# Mutations in a minibinder designed against Tolumonas arsenate reductase

The target is a Tolumonas protein of the arsenate reductase and related family.

Target sequence: MAVTIYGIKTCDSVKKAQNWLKQNNIAFELIDFKQTPPDEAQISQWCQSAGWEKLLNKQSKTFRELPPEQKVVHDEEQAIALMHQFPLLIKRPVLVSEENIMIGFSESAYNSLIN

Starting binder sequence: SPEERERAKLIEFVRFARRTLAALIEERRGLRGMAEKAEDLDSAFDRFLREARTVPIDDAEQLYDNVLFALGQVLTEREFEGLFPDFEAYLAAQ

Structure prediction before any mutation:
């Protein structure tokens, strides 16, 4: 099974996701945003699957420090560009499998991978 | 240095937030569905305050974002947004 987790290694939610996968004997690959930032096409695919509002982290330090004009995000195109410029705005982890894209860690959502 | 000033500001904010919200967090811990979120917030506070002084700044900022996320799970949007001007007022009073 090809499961990929995207995020930042030190993120608590990413650690929780990795621990859950290990406990359930699901092999996975971690792609760290700091080493391999996602391109616009990849972000666009995640937005099309999950919705840009779900993917964009408006609570992060990076978002809060944006100039006011950049904090008003009206549509998916603006969100993709912003997340491409600032990968730390992307909610973590992003789990990608053959059939699923999941944003953030939720044990109830992740349980669908083993049922 | 600019990095050291940034680190100090992050630490001061997290200390301010933890102190200011202590009673609210304990009250909400007892609400249905909130115990885990309150525990996650306590853990995020603890880990940040334990580690942020010594890790690389990028890692300290990630730990800080863990705190902000956990705050958002316990606080309403208005309460979360209100922390930042309250912190500015706190700094101005020092």
């Amino acid at each position: 099974m090809a499961v990929t987790i995207y995020g930042i290694k030190t993120c608590d939610s990413v650690k929780k996701a990795q621990n859950w996968l290990k406990q359930n004997n699901i092999a996975f690959e971690l792609i760290d945003f700091k080493q391999t930032p996602p391109d616009e096409a990849q972000i666009s695919q995640w937005c099309q699957s999950a919705g840009w509002e779900k993917l964009l982290n408006k609570q992060s330090k990076t978002f809060r420090e944006l100039p006011p004009e950049q904090k008003v995000v009206h549509d998916e195109e603006q969100a993709i560009a912003l997340m491409h410029q600032f990968p730390l705005l992307i909610k973590r982890p992003v789990l990608v499998s053959e059939e699923n894209i999941m944003i953030g860690f939720s044990e109830s959502a992740y349980n669908s991978l083993i049922n | 240095s600019p990095e050291e000033r940034e680190r100090a500001k992050l630490i001061e904010f997290v200390r301010f937030a933890r102190r200011t919200l202590a009673a609210l967090i304990e009250e909400r811990r007892g609400l249905r569905g909130m115990a885990e979120k309150a525990e996650d917030l306590d853990s995020a506070f603890d880990r940040f305050l334990r580690e942020a002084r010594t890790v690389p700044i990028d890692d300290a900022e990630q730990l800080y974002d863990n705190v902000l996320f956990a705050l958002g799970q316990v606080l309403t949007e208005r309460e979360f947004e209100g922390l930042f001007p309250d912190f500015e007022a706190y700094l101005a009073a020092q």

All structures and effects on binding are computed rather than measured, and reflect how a prediction model judges each interface.

## Trial 1: R47H and F80T

For the R47H/F80T variant, predicted affinity falls relative to the starting design, the initial baseline. On binder helix 2, H47 hydrogen-bonds to and rests against target D12, replacing the salt bridge of R47, while binder N66 loses its contacts with that aspartate. On helix 4, T80 gives up the packing of F80 against target Q59. Either mutation could account for the decline.

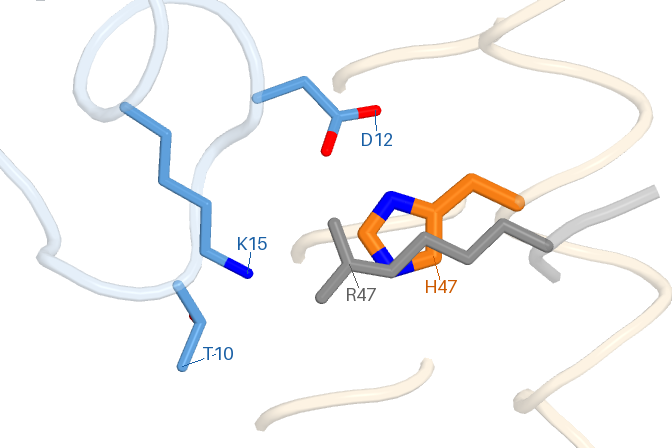
R47H with target T10, D12 and K15; close-ups show the old side chain in gray, the new one in orange and target residues in blue. The close-ups each come from a single predicted structure, whose polar contacts are dashed; a bond that most other predictions lack is treated as absent in the text.

## Trial 2: F80L

The binder is altered by F80L, and its modelled grip on the target loosens. The phenylalanine lies against target Q59, whereas leucine only grazes it. Binder L68 also loses its packing against target S60 and K61. Hydrophobicity alone seems insufficient at position 80, where the larger ring probably provides the necessary reach.

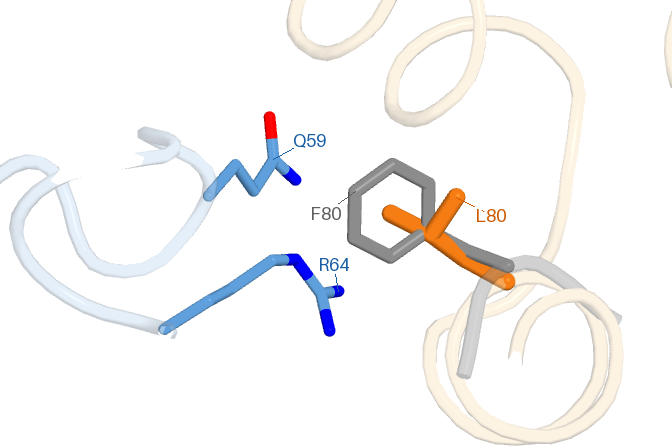
F80L with target Q59 and R64.

## Trial 3: F84I

The model output for F84I is severely impaired binding. In the baseline, F84 on binder helix 4 packs against target R64, and a flat ring plausibly suits arginine better than a short, branched side chain. The variant cannot be placed reliably on the target, so its contacts are unknown.

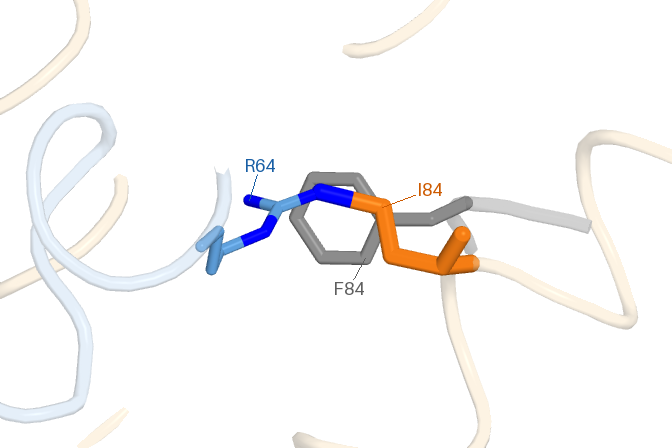
F84I with target R64.

## Trial 4: L10F and F69I

The L10F/F69I variant is predicted to bind less avidly than the baseline. On binder helix 1, F10 packs against target K61 as leucine does. On helix 3, position 69 exchanges a marginal contact with target Q59 for one with target N57. The cost may be indirect, since binder N66 loses its hydrogen bond to target D12 and binder L68 no longer rests against target K61.

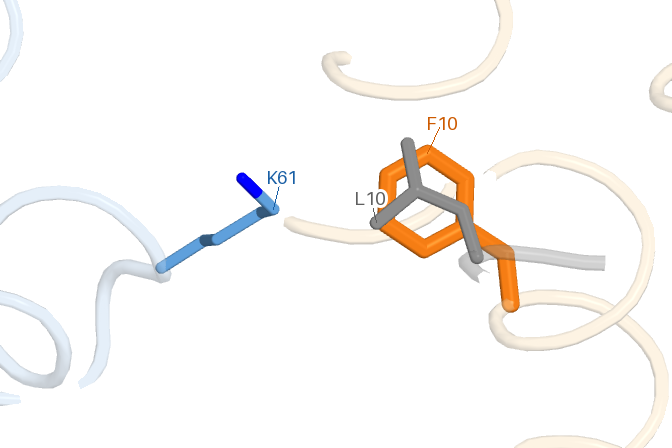
L10F with target K61.

## Trial 5: Q62D

The net prediction for Q62D is improved binding. Q62, on binder helix 3, packs against target I8, T10 and C11 and hydrogen-bonds to target R92. The shorter, charged aspartate instead hydrogen-bonds to target T10 and forms a salt bridge with target K34. Binder R47 and N66 also gain hydrogen bonds to the target T10 backbone. This polar network apparently outweighs the lost contacts, and the variant becomes the baseline.

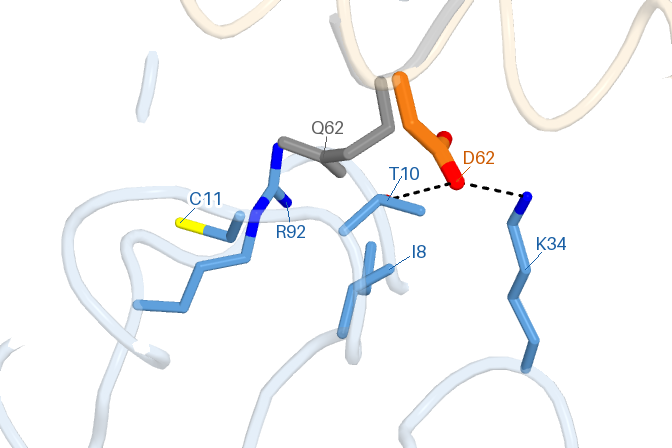
Q62D with target I8, T10, C11, K34 and R92.

## Trial 6: D59H

For the D59H variant, computed affinity stays about level with the baseline. D59, on binder helix 3, only brushes target T10, whereas histidine packs against it. The added contact brings no evident benefit, and D59 is retained.

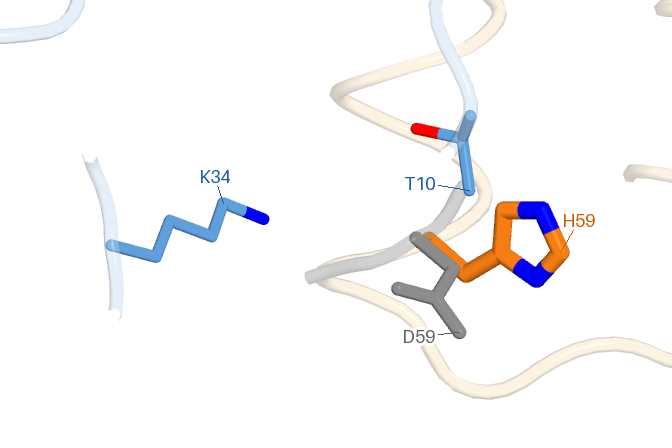
D59H with target T10 and K34.

## Trial 7: A44S and R47D

With A44S and R47D, both on helix 2, the binder's predicted grip loosens sharply. In the baseline, A44 has little contact with target D12, while R47 forms a salt bridge with it and hydrogen-bonds to the target T10 backbone. The variant yields no dependable bound structure. Repulsion between binder D47 and target D12 is a reasonable explanation, although a contribution from A44S cannot be excluded.

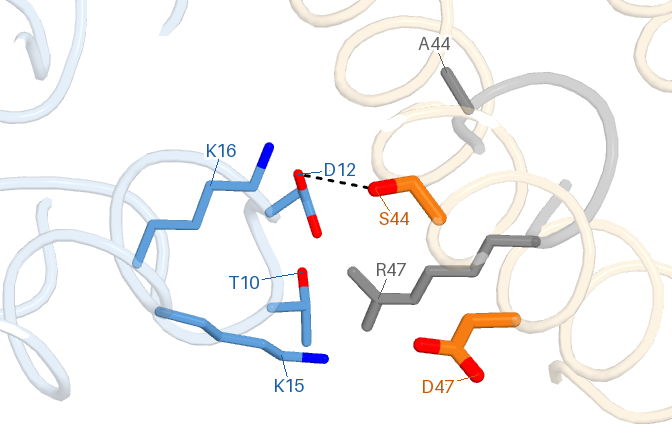
R47D and A44S with target T10, D12, K15 and K16.

## Trial 8: I57L and F69A

For I57L with F69A, the model predicts improved binding. Both lie on binder helix 3. Position 57 has no persistent target contact before or after, and alanine removes the faint contact of F69 with target Q59.

Elsewhere, binder N66 gains a hydrogen bond to the target D12 backbone, and binder F80 gains packing against target R64. Binder R47 loses its bond to the target T10 backbone, and binder D65 its packing against target S60. The helices may settle differently, but the mutated residues' own contacts do not explain the gain. Both mutations enter the baseline.

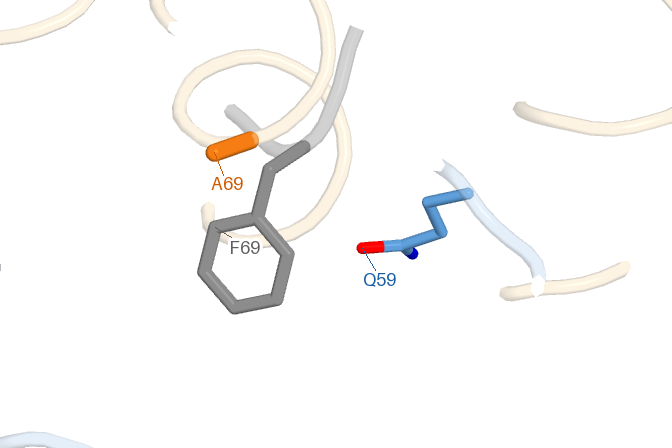
F69A with target Q59.

## Trial 9: E6Y and D62A

The E6Y/D62A variant is expected to bind far less avidly than the baseline. On binder helix 1, E6 forms a salt bridge with target K61 but lies near the like-charged target E65. Tyrosine hydrogen-bonds to both and packs against the lysine. Binder A62 loses the hydrogen bond to target T10 and the salt bridge with target K34.

Binder N66 gains a hydrogen bond to target D12, but binder L10 parts from target K61, and a salt bridge between binder E36 and target K16 disappears. Losing these charge pairs may drive the decline, which cannot be assigned to either mutation alone.

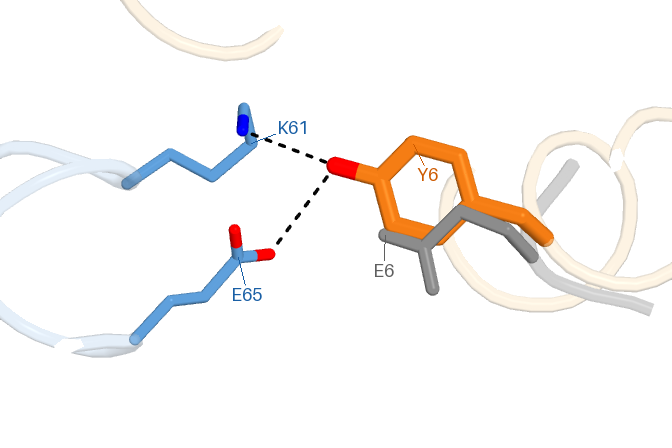
E6Y with target K61 and E65.

## Trial 10: N66V

The computed result for N66V is much poorer binding. N66, on binder helix 3, hydrogen-bonds to the backbone of target T10 and D12 and packs against the latter. The valine side chain cannot form these bonds and only skims target T10, C11 and D12. This stretch of target backbone appears to need a polar partner.

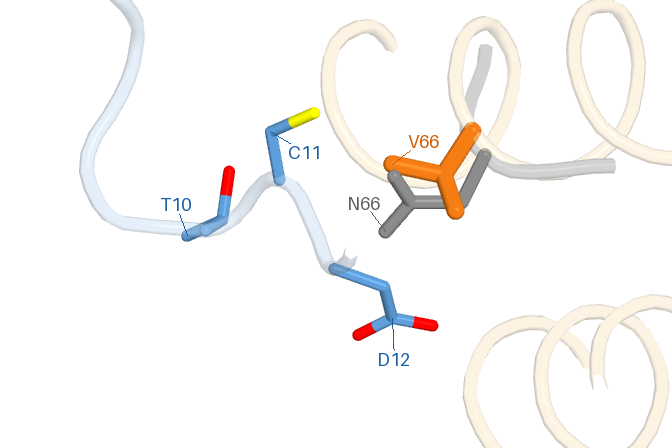
N66V with target T10, C11 and D12.

## Trial 11: F80L and E81F

For the F80L/E81F variant, predicted affinity falls steeply. On binder helix 4, L80 keeps the packing against target Q59 but not against target R64. F81 forfeits the salt bridge with that arginine and makes only glancing contact with target K58 and Q59. Binder L68 again separates from target K61. F80L alone is unfavorable on an earlier baseline, so the lost salt bridge need not be the cause.

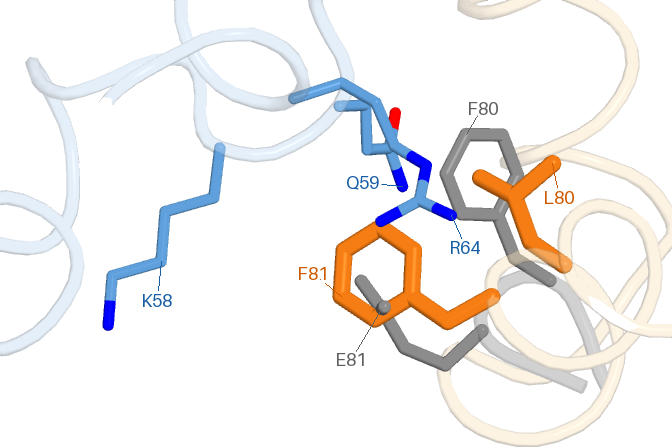
F80L and E81F with target K58, Q59 and R64.

## Trial 12: D62E

The binder is altered by D62E, and its modelled hold weakens greatly. Glutamate keeps the charge but changes partners, leaving target T10 and K34 to pack against target C11 and form a salt bridge with target R92. Binder N66 loses its hydrogen bonds to the backbone of target T10 and D12, and binder E36 loses its pairing with target K16. The extra methylene seems enough to disrupt the surrounding network.

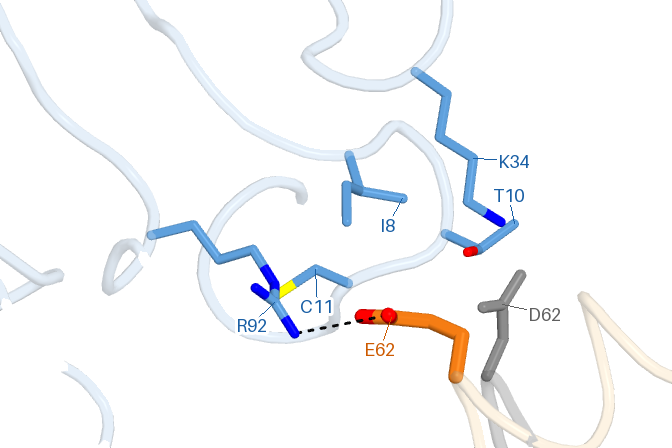
D62E with target I8, T10, C11, K34 and R92.

## Trial 13: E81Y

The model output for E81Y is essentially unaltered binding. Tyrosine replaces the salt bridge to target R64 with a hydrogen bond to the target K58 backbone, and binder F80 also loses contact with that arginine. Either the new bond compensates or the lost contacts contribute little. The baseline keeps E81.

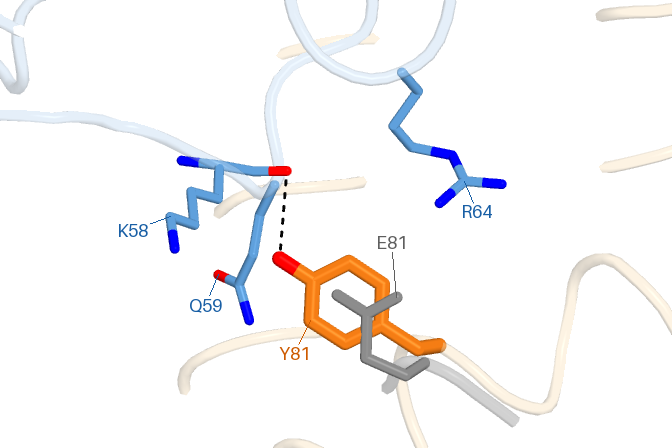
E81Y with target K58, Q59 and R64.

## Trial 14: D62P

The D62P variant is predicted to bind less avidly than the baseline. Proline packs against target I8 but lacks the polar contacts of aspartate with target T10 and K34. Binder N66 again loses its bonds to the target backbone, and binder E61 trades its salt bridge with target K61 for a hydrogen bond to target T62. Binder D59 takes over the pairing with target K34, which may limit the damage.

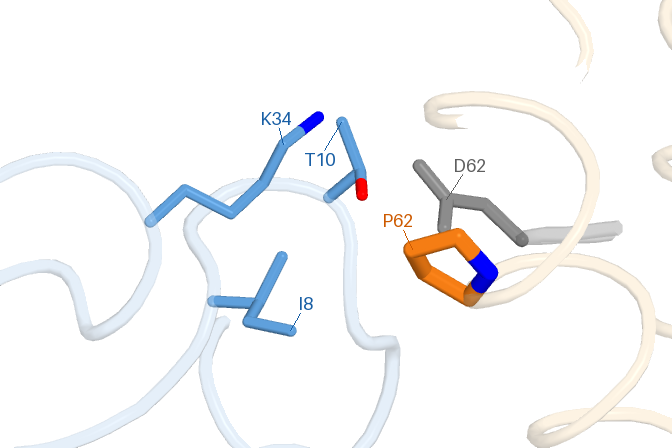
D62P with target I8, T10 and K34.

## Trial 15: F48V and F80W

The net prediction for F48V with F80W is much poorer binding. In the baseline, F48 on binder helix 2 has no lasting target contact, while F80 packs against target Q59 and R64. The variant's placement is too uncertain to interpret. Tryptophan may be too bulky, or valine may weaken the binder's own packing, and the trial does not separate these possibilities.

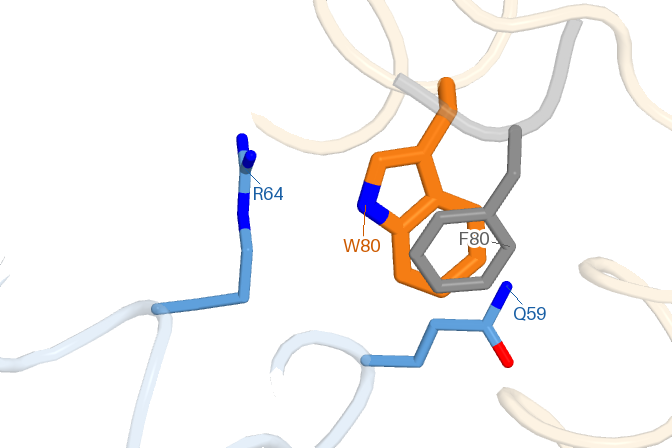
F80W with target Q59 and R64.

## Trial 16: E6K and R47M

For the E6K/R47M variant, computed affinity drops far below the baseline. Binder K6 places a positive charge beside target K61, where glutamate forms a salt bridge. Neutral M47 loses the salt bridge with target D12 and finds no stable replacement. Both mutations remove complementary charges, which probably explains their combined effect.

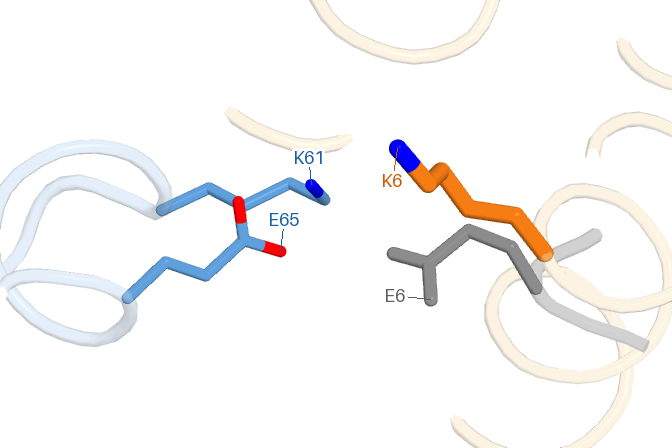
E6K with target K61 and E65.

## Trial 17: D58E and L63A

With D58E and L63A, both on helix 3, the binder's predicted grip tightens. D58 has no regular target partner, whereas the longer glutamate forms a salt bridge with target K34, alongside binder D62. Position 63 makes no sustained target contact in either form. Binder N66 gains a hydrogen bond to target D12, while binder F80 loses its packing against target R64. The new salt bridge is a plausible source of the gain, although L63A may contribute. Both mutations join the baseline.

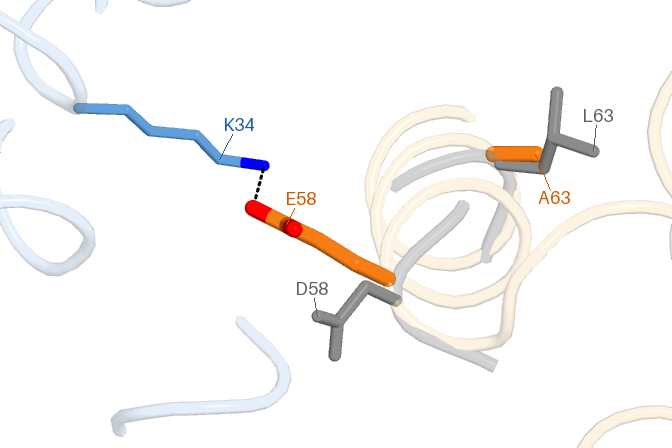
D58E and L63A with target K34.

## Trial 18: E36K and Y64W

The E36K/Y64W variant is expected to bind less avidly than the baseline. Charge reversal at position 36, on binder helix 2, removes the salt bridge with target K16. On helix 3, W64 packs against target K61 as tyrosine does, but binder L68 loses contact with that lysine, possibly through crowding by the larger ring. Neither mutation is isolated, and neither is kept.

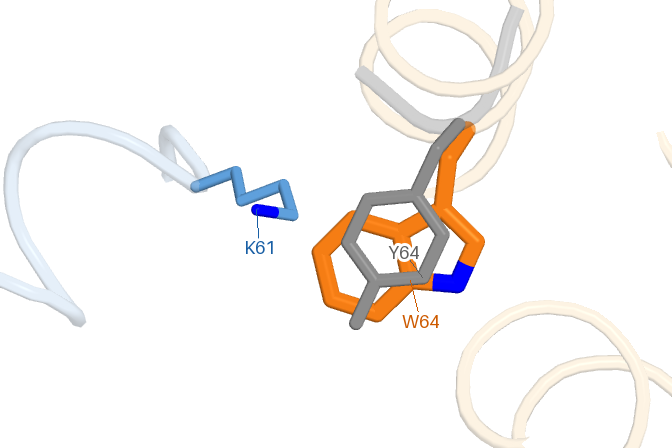
Y64W with target K61.

## Final design

The best design carries I57L, D58E, Q62D, L63A and F69A. It is predicted to bind far better than the starting design, and its interface is modelled with confidence.

Final binder sequence: SPEERERAKLIEFVRFARRTLAALIEERRGLRGMAEKAEDLDSAFDRFLREARTVPLEDAEDAYDNVLAALGQVLTEREFEGLFPDFEAYLAAQ

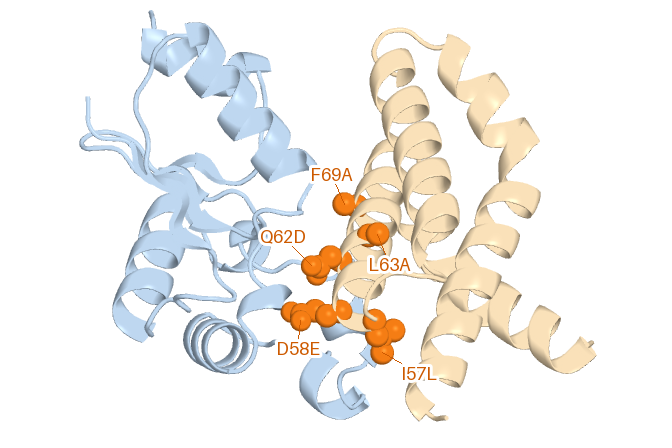
The final complex, with the target in pale blue, the binder in pale orange and side chains that differ from the start as orange spheres.

## What the target wants from a binder

The predictions favor a largely acidic binder face opposite the target's lysines. Binder E58 and D62 pair with target K34, binder E36 and D40 with target K16, and binder E6 and E61 with target K61. Binder R47 supplies a positive charge for target D12.

The clearest preferences are for short polar side chains facing target T10 to D12. At binder position 62, aspartate outperforms glutamine, glutamate and proline. At position 66, asparagine, which bonds to the target backbone, is strongly preferred to valine.

Phenylalanine is favored at binder positions 80 and 84, against target Q59 and R64 respectively, while binder L10, Y64 and L68 pack around target K61. Binder positions 59 and 81 tolerate histidine and tyrosine, respectively.

The predictions argue against exchanging F80 or F84 for smaller aliphatic residues, lengthening D62 or making N66 nonpolar. Charge reversals at binder positions 6, 36 and 47 also look unfavorable, although each is tested only alongside another mutation.